User: The target is tRNA (guanine-N(7)-)-methyltransferase from Verrucomicrobiota.

Target sequence: MITDASPLPAGWIESGRPLEIDVGCHKGLFLAEMAALYPDRNFLGIERQAERVERTNRKIQRLEMRNAAVICGEGHETLRTLPSEVADHIHVLFPDPWPKRRHHIRRLIQPSFIETCLRLLKPGGILRLVTDDEPYARDVRIHAATVPGLVECPDDREYPLTEFQKKFLVDGRPVYALILRKPDND

Starting minibinder: MEEYIVRYKNGRFLVRIDDGNGYLYVEGYERTLRKMARSRNPRDRRLARKILRVLRRKRVYIEDE

A model of the two together, with the target as the first chain:
């Protein structure tokens, strides 16, 4: 039964399956690849652009995936609507870097965003933040350090390459990944 | 030492680097680093050399000590 406070698909909370969230899932390529690799886990995409959400839904439907879903909404605001300690992983992959200093307030990854992610993570849960922009990667590290309750967790899991990563690897450019863990309960 | 290999398998790396302005975790492919080391862009060359130096080390630090 879906609770009044949860926009998650029916049965997902009750299922006990691990939940992973892809914040800014674009047209759903990473989401679908992960859902195929881990059929016993649920994957929720969040995407602001309705056309991208429709593309993601068509992909889920065509591939007949029952463990993938997408919500149309702004990433941080949508995360605020989810229950505490619901997620095993939260992925934020290649968010818009807003390179001009006057635009840095528009960056998704701020201390308040990280605090929201911390609330949503189960004990032992993982927040994975990936960017190709070195200045943003440095700001992300600094922001993460201001939020107590997350520790470095550099070796989590091997992940499929996103379409964006495939483009950068062809160009020969590495990417920056910060992986943080919410400690287990004592 | 604050620099180490987190994971390295089939030419795909994840490393911790630290350039005095704090650490970063960087992932990519070693084959691509060789191209970057010869790049006309001096920032690409510096980053590639930093990563290659770490990849040649035999030691790995695990942060859960």

Expert: All structures and binding outcomes here are computed predictions, and none has been measured.

User: Would R12M/L47I be a step backward for this binder?

Expert: Yes, predicted binding worsens sharply. In the starting design, our template, binder Arg12 hydrogen-bonds to the backbone of target Tyr159 and rests against Leu161, while binder Leu47 only grazes target Tyr176. The mutant cannot be placed reliably on the target. Losing arginine's contacts may be the cause, but the two mutations are not separated.

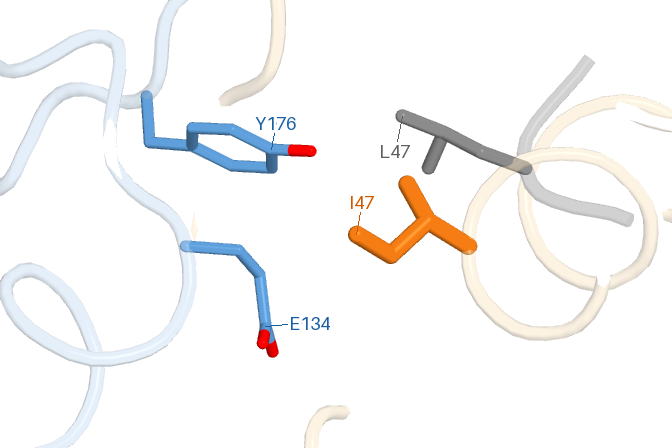
L47I near target Glu134 and Tyr176, with the old side chain gray, the new one orange and target residues blue. Only one of the repeated predictions is pictured each time, with dashes for its possible hydrogen bonds; some don't hold up in repeat predictions, and the text doesn't count them.

User: What's the binding verdict on L33H/D44E?

Expert: Unfavorable: much weaker predicted binding. Binder Leu33 brushes target Pro174, and binder Asp44 forms a salt bridge with target Arg173. No dependable complex emerges for the mutant. Glutamate keeps the charge, so its extra length or the polar histidine in the first helix may be responsible.

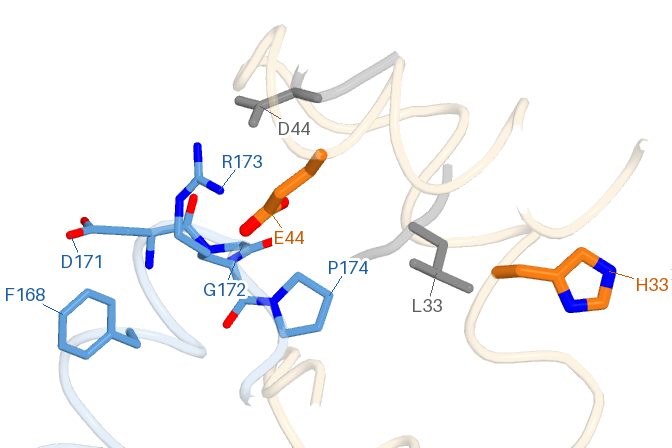
L33H/D44E with target Phe168, Arg173 and Pro174.

User: Does binding get worse or better with Y23R/Y29R/I51L/E63Q?

Expert: Far worse, the prediction says, with no clear bound arrangement. In the template, binder Tyr23 lies against target Arg141 and hydrogen-bonds to Glu152, while binder Tyr29 meets target Leu169. The other two positions contribute little contact. The arginines remove both rings and might put like charge beside target Arg141.

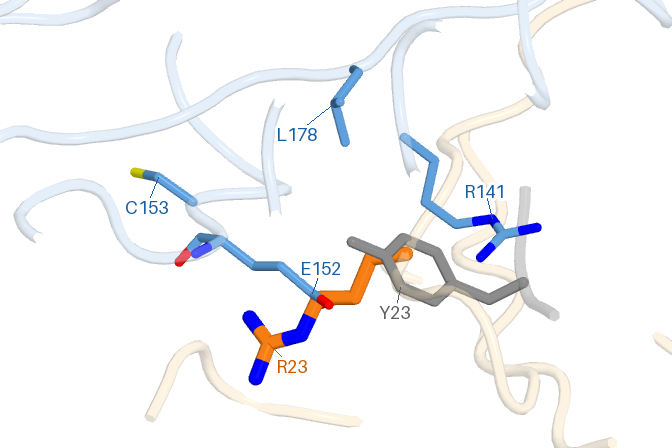
Y23R with target Arg141 and Glu152.

User: Does V6N/Y23H/L24W/E27L compromise recognition of the target?

Expert: Yes, modelled recognition is badly compromised, leaving the new contacts uncertain. All four original residues touch the target. Binder Leu24 nestles among target Glu134, Ala137, Arg138 and Tyr176, where tryptophan may be too bulky. Leucine also cannot reproduce binder Glu27's side-chain hydrogen bond to target Gln165.

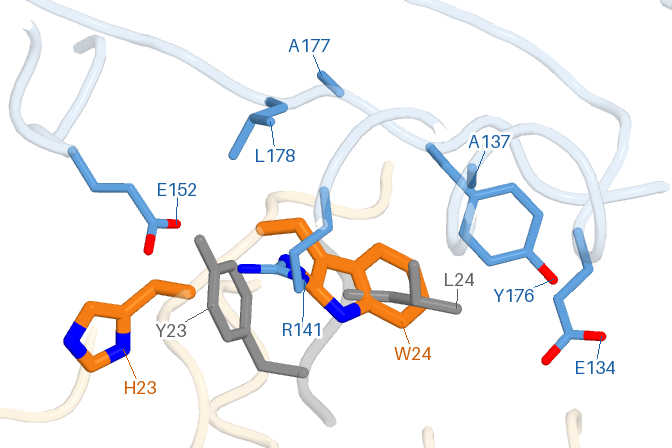
Y23H/L24W with target Ala137, Arg141, Glu152 and Tyr176.

User: Does R12W/Y25V/D44S/E63H reduce how well the binder holds on?

Expert: Yes, the predicted hold is greatly reduced, and no trustworthy docking remains. The mutations remove the side chains that link binder Arg12, Tyr25 and Asp44 to target Tyr159, Glu152 and Arg173, respectively. Losing these polar interactions together plausibly matters more than changing binder Glu63, which has no lasting contact.

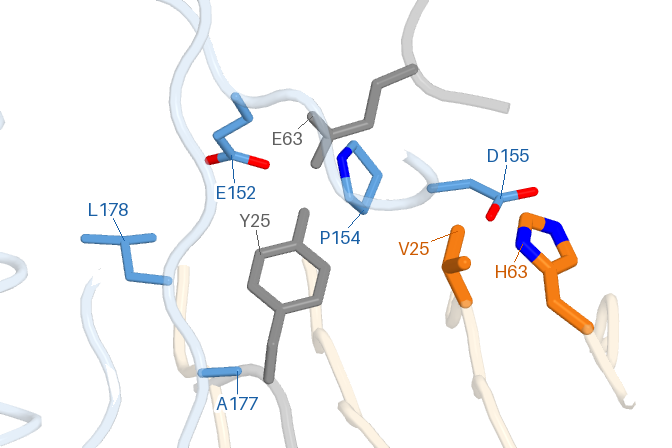
Y25V/E63H with target Glu152, Pro154 and Ala177.

User: Would Y23P/Y25L/R43K/R57A be a step backward?

Expert: No, a predicted step forward, and this mutant becomes the template. Binder Pro23 keeps the backbone hydrogen bond to target Arg141, and binder Leu25 keeps the one to target Ala177. Both tyrosines' bonds to target Glu152 disappear, but the leucine now sits against target Ala177 and Ile179, a nonpolar match that may explain the gain. Binder positions 43 and 57 make no persistent contact before or after, though no single mutation can be credited.

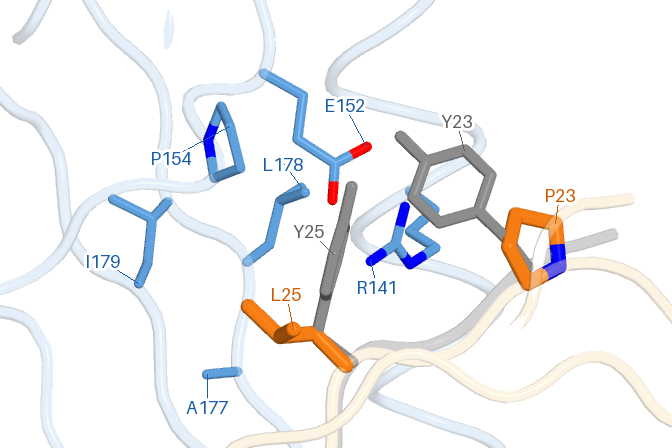
Y23P/Y25L with target Arg141, Glu152, Ala177 and Ile179.

User: What's the verdict on V6R/L47I?

Expert: Unfavorable: computed binding is much weaker. Binder Val6 rests on target Pro154, whereas arginine finds no stable partner. Binder Ile47 meets target Glu134, the binder shifts, and its Arg12 lets go of target Glu158 and Tyr159. A long, charged side chain may suit the proline surface poorly.

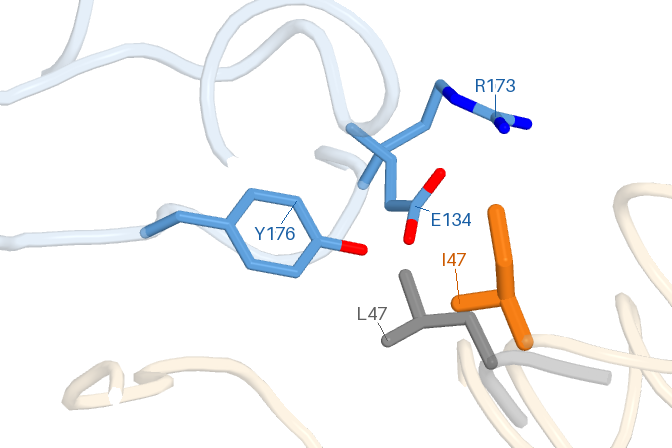
L47I with target Glu134, Arg173 and Tyr176.

User: Is binding worse or better with L25F/T32Y?

Expert: Worse, according to the prediction. Binder Phe25 keeps the backbone pairing but trades side-chain contact with target Ala177 and Ile179 for charged Glu152, probably a poorer partner. Binder Tyr32 stays against target Asp171 and Gly172 but lacks threonine's hydrogen bond to the backbone there.

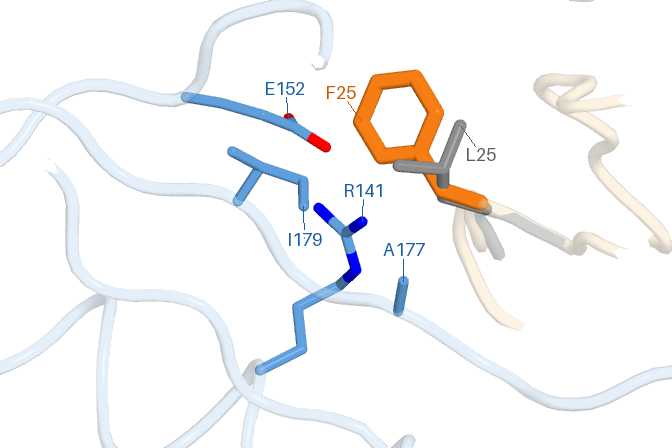
L25F with target Glu152, Ala177 and Ile179.

User: Does L14N/L24M compromise recognition?

Expert: Yes, predicted recognition suffers heavily. Binder Met24 retains target Tyr176 and gains Ala137, but gives up leucine's contacts with Glu134 and Arg138. Binder Gly22 also loses its backbone bond to target Arg138. Binder Leu14 has no regular target contact, so asparagine there might unsettle the binder's own fold.

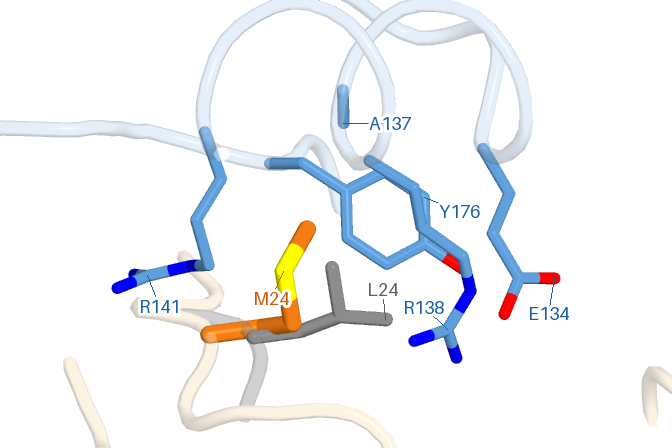
L24M with target Glu134, Ala137, Arg138 and Tyr176.

User: Does R12L/L25K loosen the binder's hold?

Expert: Yes, the modelled hold is far weaker, with no convincing placement. Leucine cannot replace binder Arg12's salt bridge to target Glu158, and binder Lys25 would bring a charge to nonpolar target Ala177 and Ile179. Either could be costly.

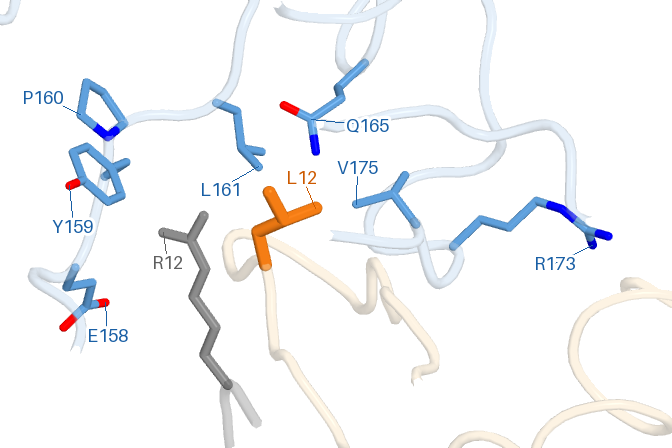
R12L with target Glu158, Tyr159 and Leu161.

User: Would R12M/G22A/R31Y/D44H set the binder back?

Expert: Yes, predicted binding falls steeply, and the new contacts are unresolved. Binder Arg12 and Asp44 supply salt bridges to target Glu158 and Arg173, and both charges go. Alanine might also strain the loop where binder Gly22 hydrogen-bonds to target Arg138.

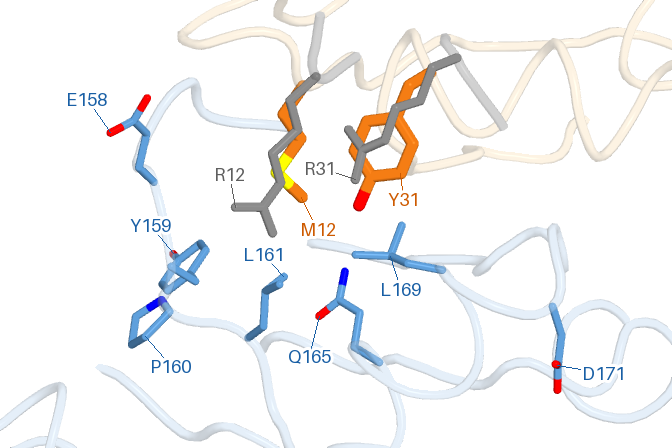
R12M/R31Y with target Glu158, Tyr159, Leu169 and Asp171.

User: What's the binding verdict on L25V/T32I?

Expert: Unfavorable: far weaker binding is expected. Binder Val25 still pairs with target Ala177 but loses Ile179, perhaps because it is too short. Binder Ile32 picks up target Leu169 while giving up threonine's hydrogen bond to Asp171. As with L25F/T32Y, both positions change, so either could be responsible.

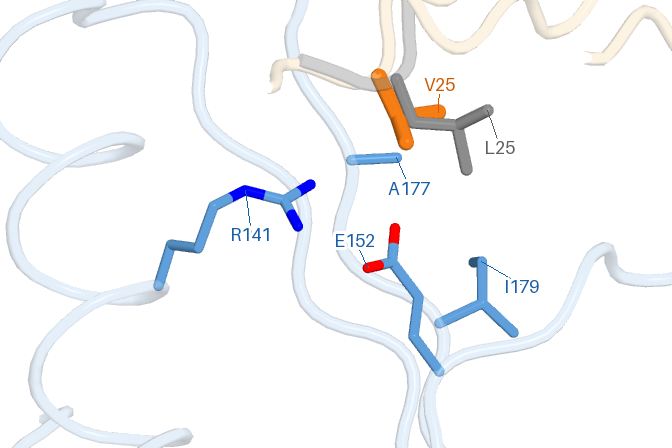
L25V with target Ala177 and Ile179.

User: Does K9M/N21K/E27D/I51N make binding worse or better?

Expert: Much worse in the prediction, which finds no reliable complex. Binder Asn21 and Glu27 bond to target Arg138 and Val175 through backbone atoms that their replacements share, so those contacts don't explain the drop. Polar asparagine may be a poor substitute for binder Ile51 against target Pro174.

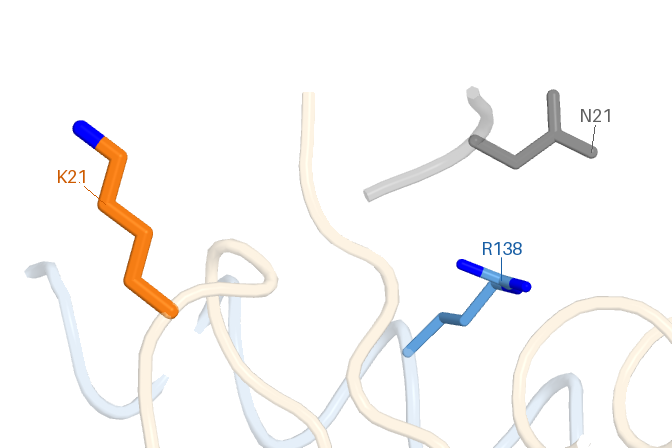
N21K with target Arg138.

User: Does L14D/E27G compromise recognition of the target?

Expert: Yes, computed recognition is severely compromised. Binder Gly27 keeps the backbone bond to target Val175, and binder position 14 stays off the interface. However, binder Arg12 loses its bond to target Tyr159, and binder Leu25 leaves target Ile179. Aspartate and glycine both tend to destabilize strands, suggesting an indirect effect through the binder's sheet.

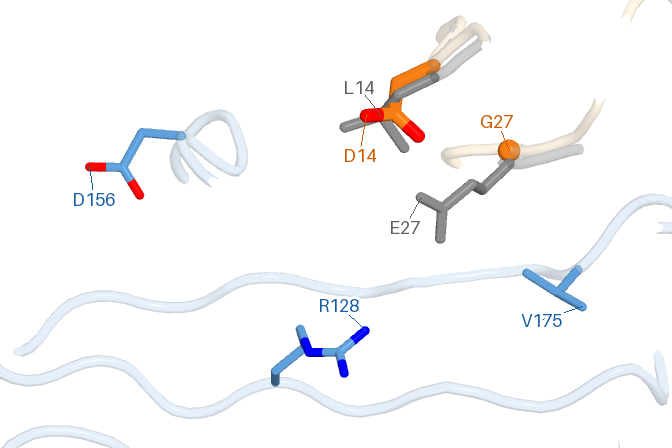
L14D/E27G with target Arg128, Asp156 and Val175.

User: Does P23F/R31K reduce the binder's hold?

Expert: Yes, the predicted hold is reduced. Binder Phe23 preserves the backbone bond to target Arg141 without adding contacts, and neither residue at binder position 31 engages the target consistently. Neighboring binder Gly22 loses its bond to target Arg138, so proline's rigidity may help shape this stretch.

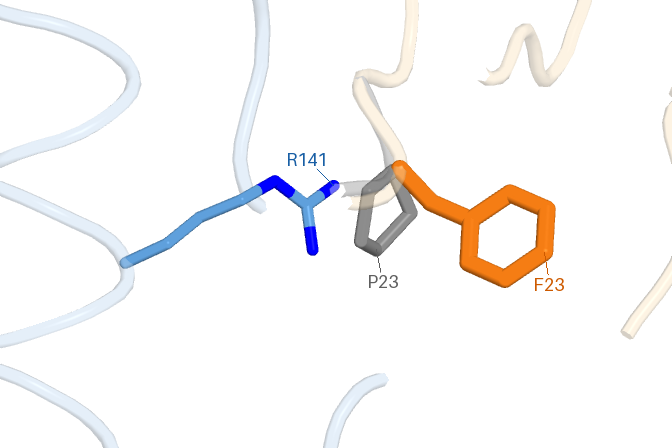
P23F with target Arg141.

User: Would D19N/L24M/E27M/D44E be a step backward?

Expert: Yes, modelled binding worsens greatly, and the binder's position becomes uncertain. Neutralizing binder Asp19 removes a like charge near target Glu134, but also a salt bridge to Arg138. That trade may be unfavorable. L24M features in another large loss, though again alongside other mutations.

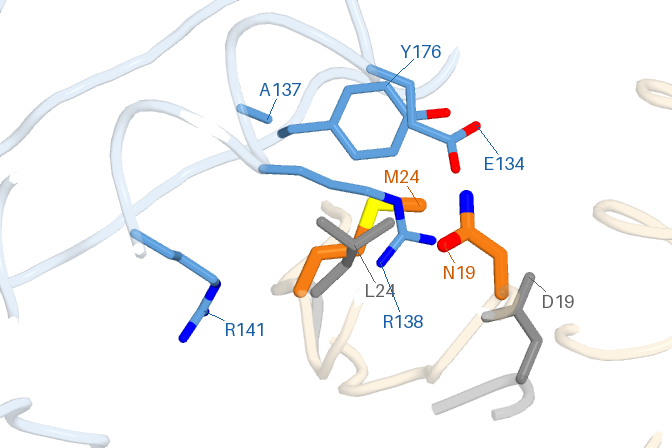
D19N/L24M with target Glu134, Arg138 and Tyr176.

User: What's the verdict on R7W/R12K/N21R/E27Y?

Expert: Unfavorable: weaker predicted binding. Binder Trp7 still touches target Asp156 but loses the salt bridge, and binder Lys12 hardly reaches target Glu158. Binder Arg21 gains a salt bridge to target Glu134 while approaching positive Arg138, and binder Tyr27 leans on target Val175. The added contacts apparently fail to offset the losses along the target's acidic loop.

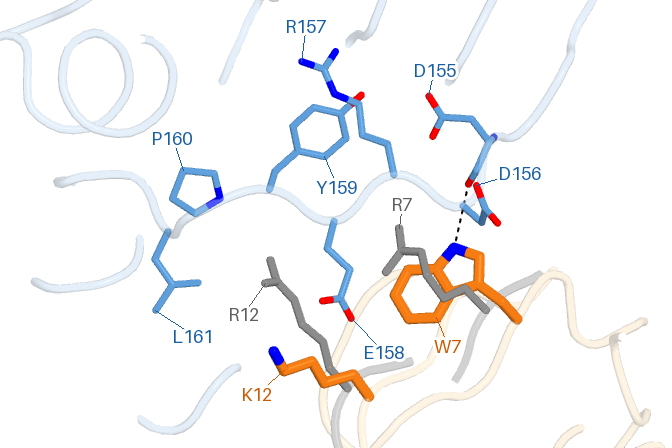
R7W/R12K with target Asp155, Asp156 and Glu158.

User: Does binding get worse or better with Y29N/L47I?

Expert: Better, by the prediction, and this becomes the template. Binder Tyr29 lies against target Leu161 and Gly172, whereas asparagine contacts Leu169 and hydrogen-bonds to its backbone. A small amide may suit that loop better. Binder Ile47 only skims target Arg138 and Tyr176, and binder Arg12 moves from target Glu158 and Tyr159 onto Leu161. L47I also appears in two much poorer mutants, making Y29N the likelier contributor, although it is never tested alone.

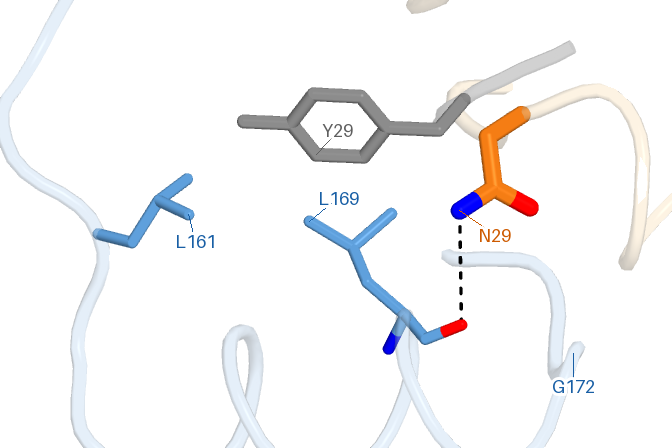
Y29N with target Leu161, Leu169 and Gly172.

User: Which design is best overall?

Expert: The one carrying Y23P/Y25L/Y29N/R43K/L47I/R57A, which is predicted to bind far better than the start, with a confidently modelled interface.

Final sequence: MEEYIVRYKNGRFLVRIDDGNGPLLVEGNERTLRKMARSRNPKDRRIARKILRVLRAKRVYIEDE

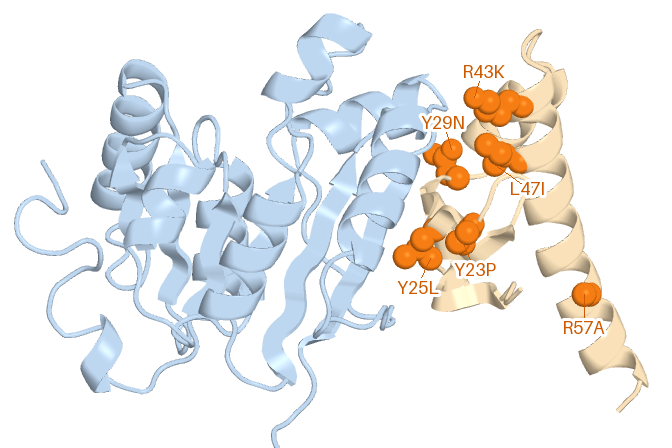
The final complex, with the target pale blue, the binder pale orange and side chains that differ from the start as orange spheres.

User: What does this target want from a binder?

Expert: The predictions favor a binder strand whose positions 25 and 27 pair with the backbone of target Ala177 and Val175. Along it, they favor rigid Pro23 beside target Arg141, aliphatic Leu24 against target Arg138 and Tyr176, Leu25 reaching target Pro154, Ala177 and Ile179, and Glu27 hydrogen-bonding to target Gln165.

Around that strand, the favored binder puts small polar Asn29 and Thr32 against the target loop from Leu169 to Pro174, compact Val6 on target Pro154, and long Arg7 and Arg12 along the target loop from Asp156 to Leu161. Binder Arg16, Asp19 and Lys43 complement the charges of target Glu152, Arg138 and Glu134, respectively.

The predictions disfavor methionine or tryptophan at binder position 24, shorter, aromatic or charged residues at 25, polar residues at 14, and replacing binder Arg12, Glu27 or Asp44. Since every mutant combines mutations, these preferences at individual positions remain inferences.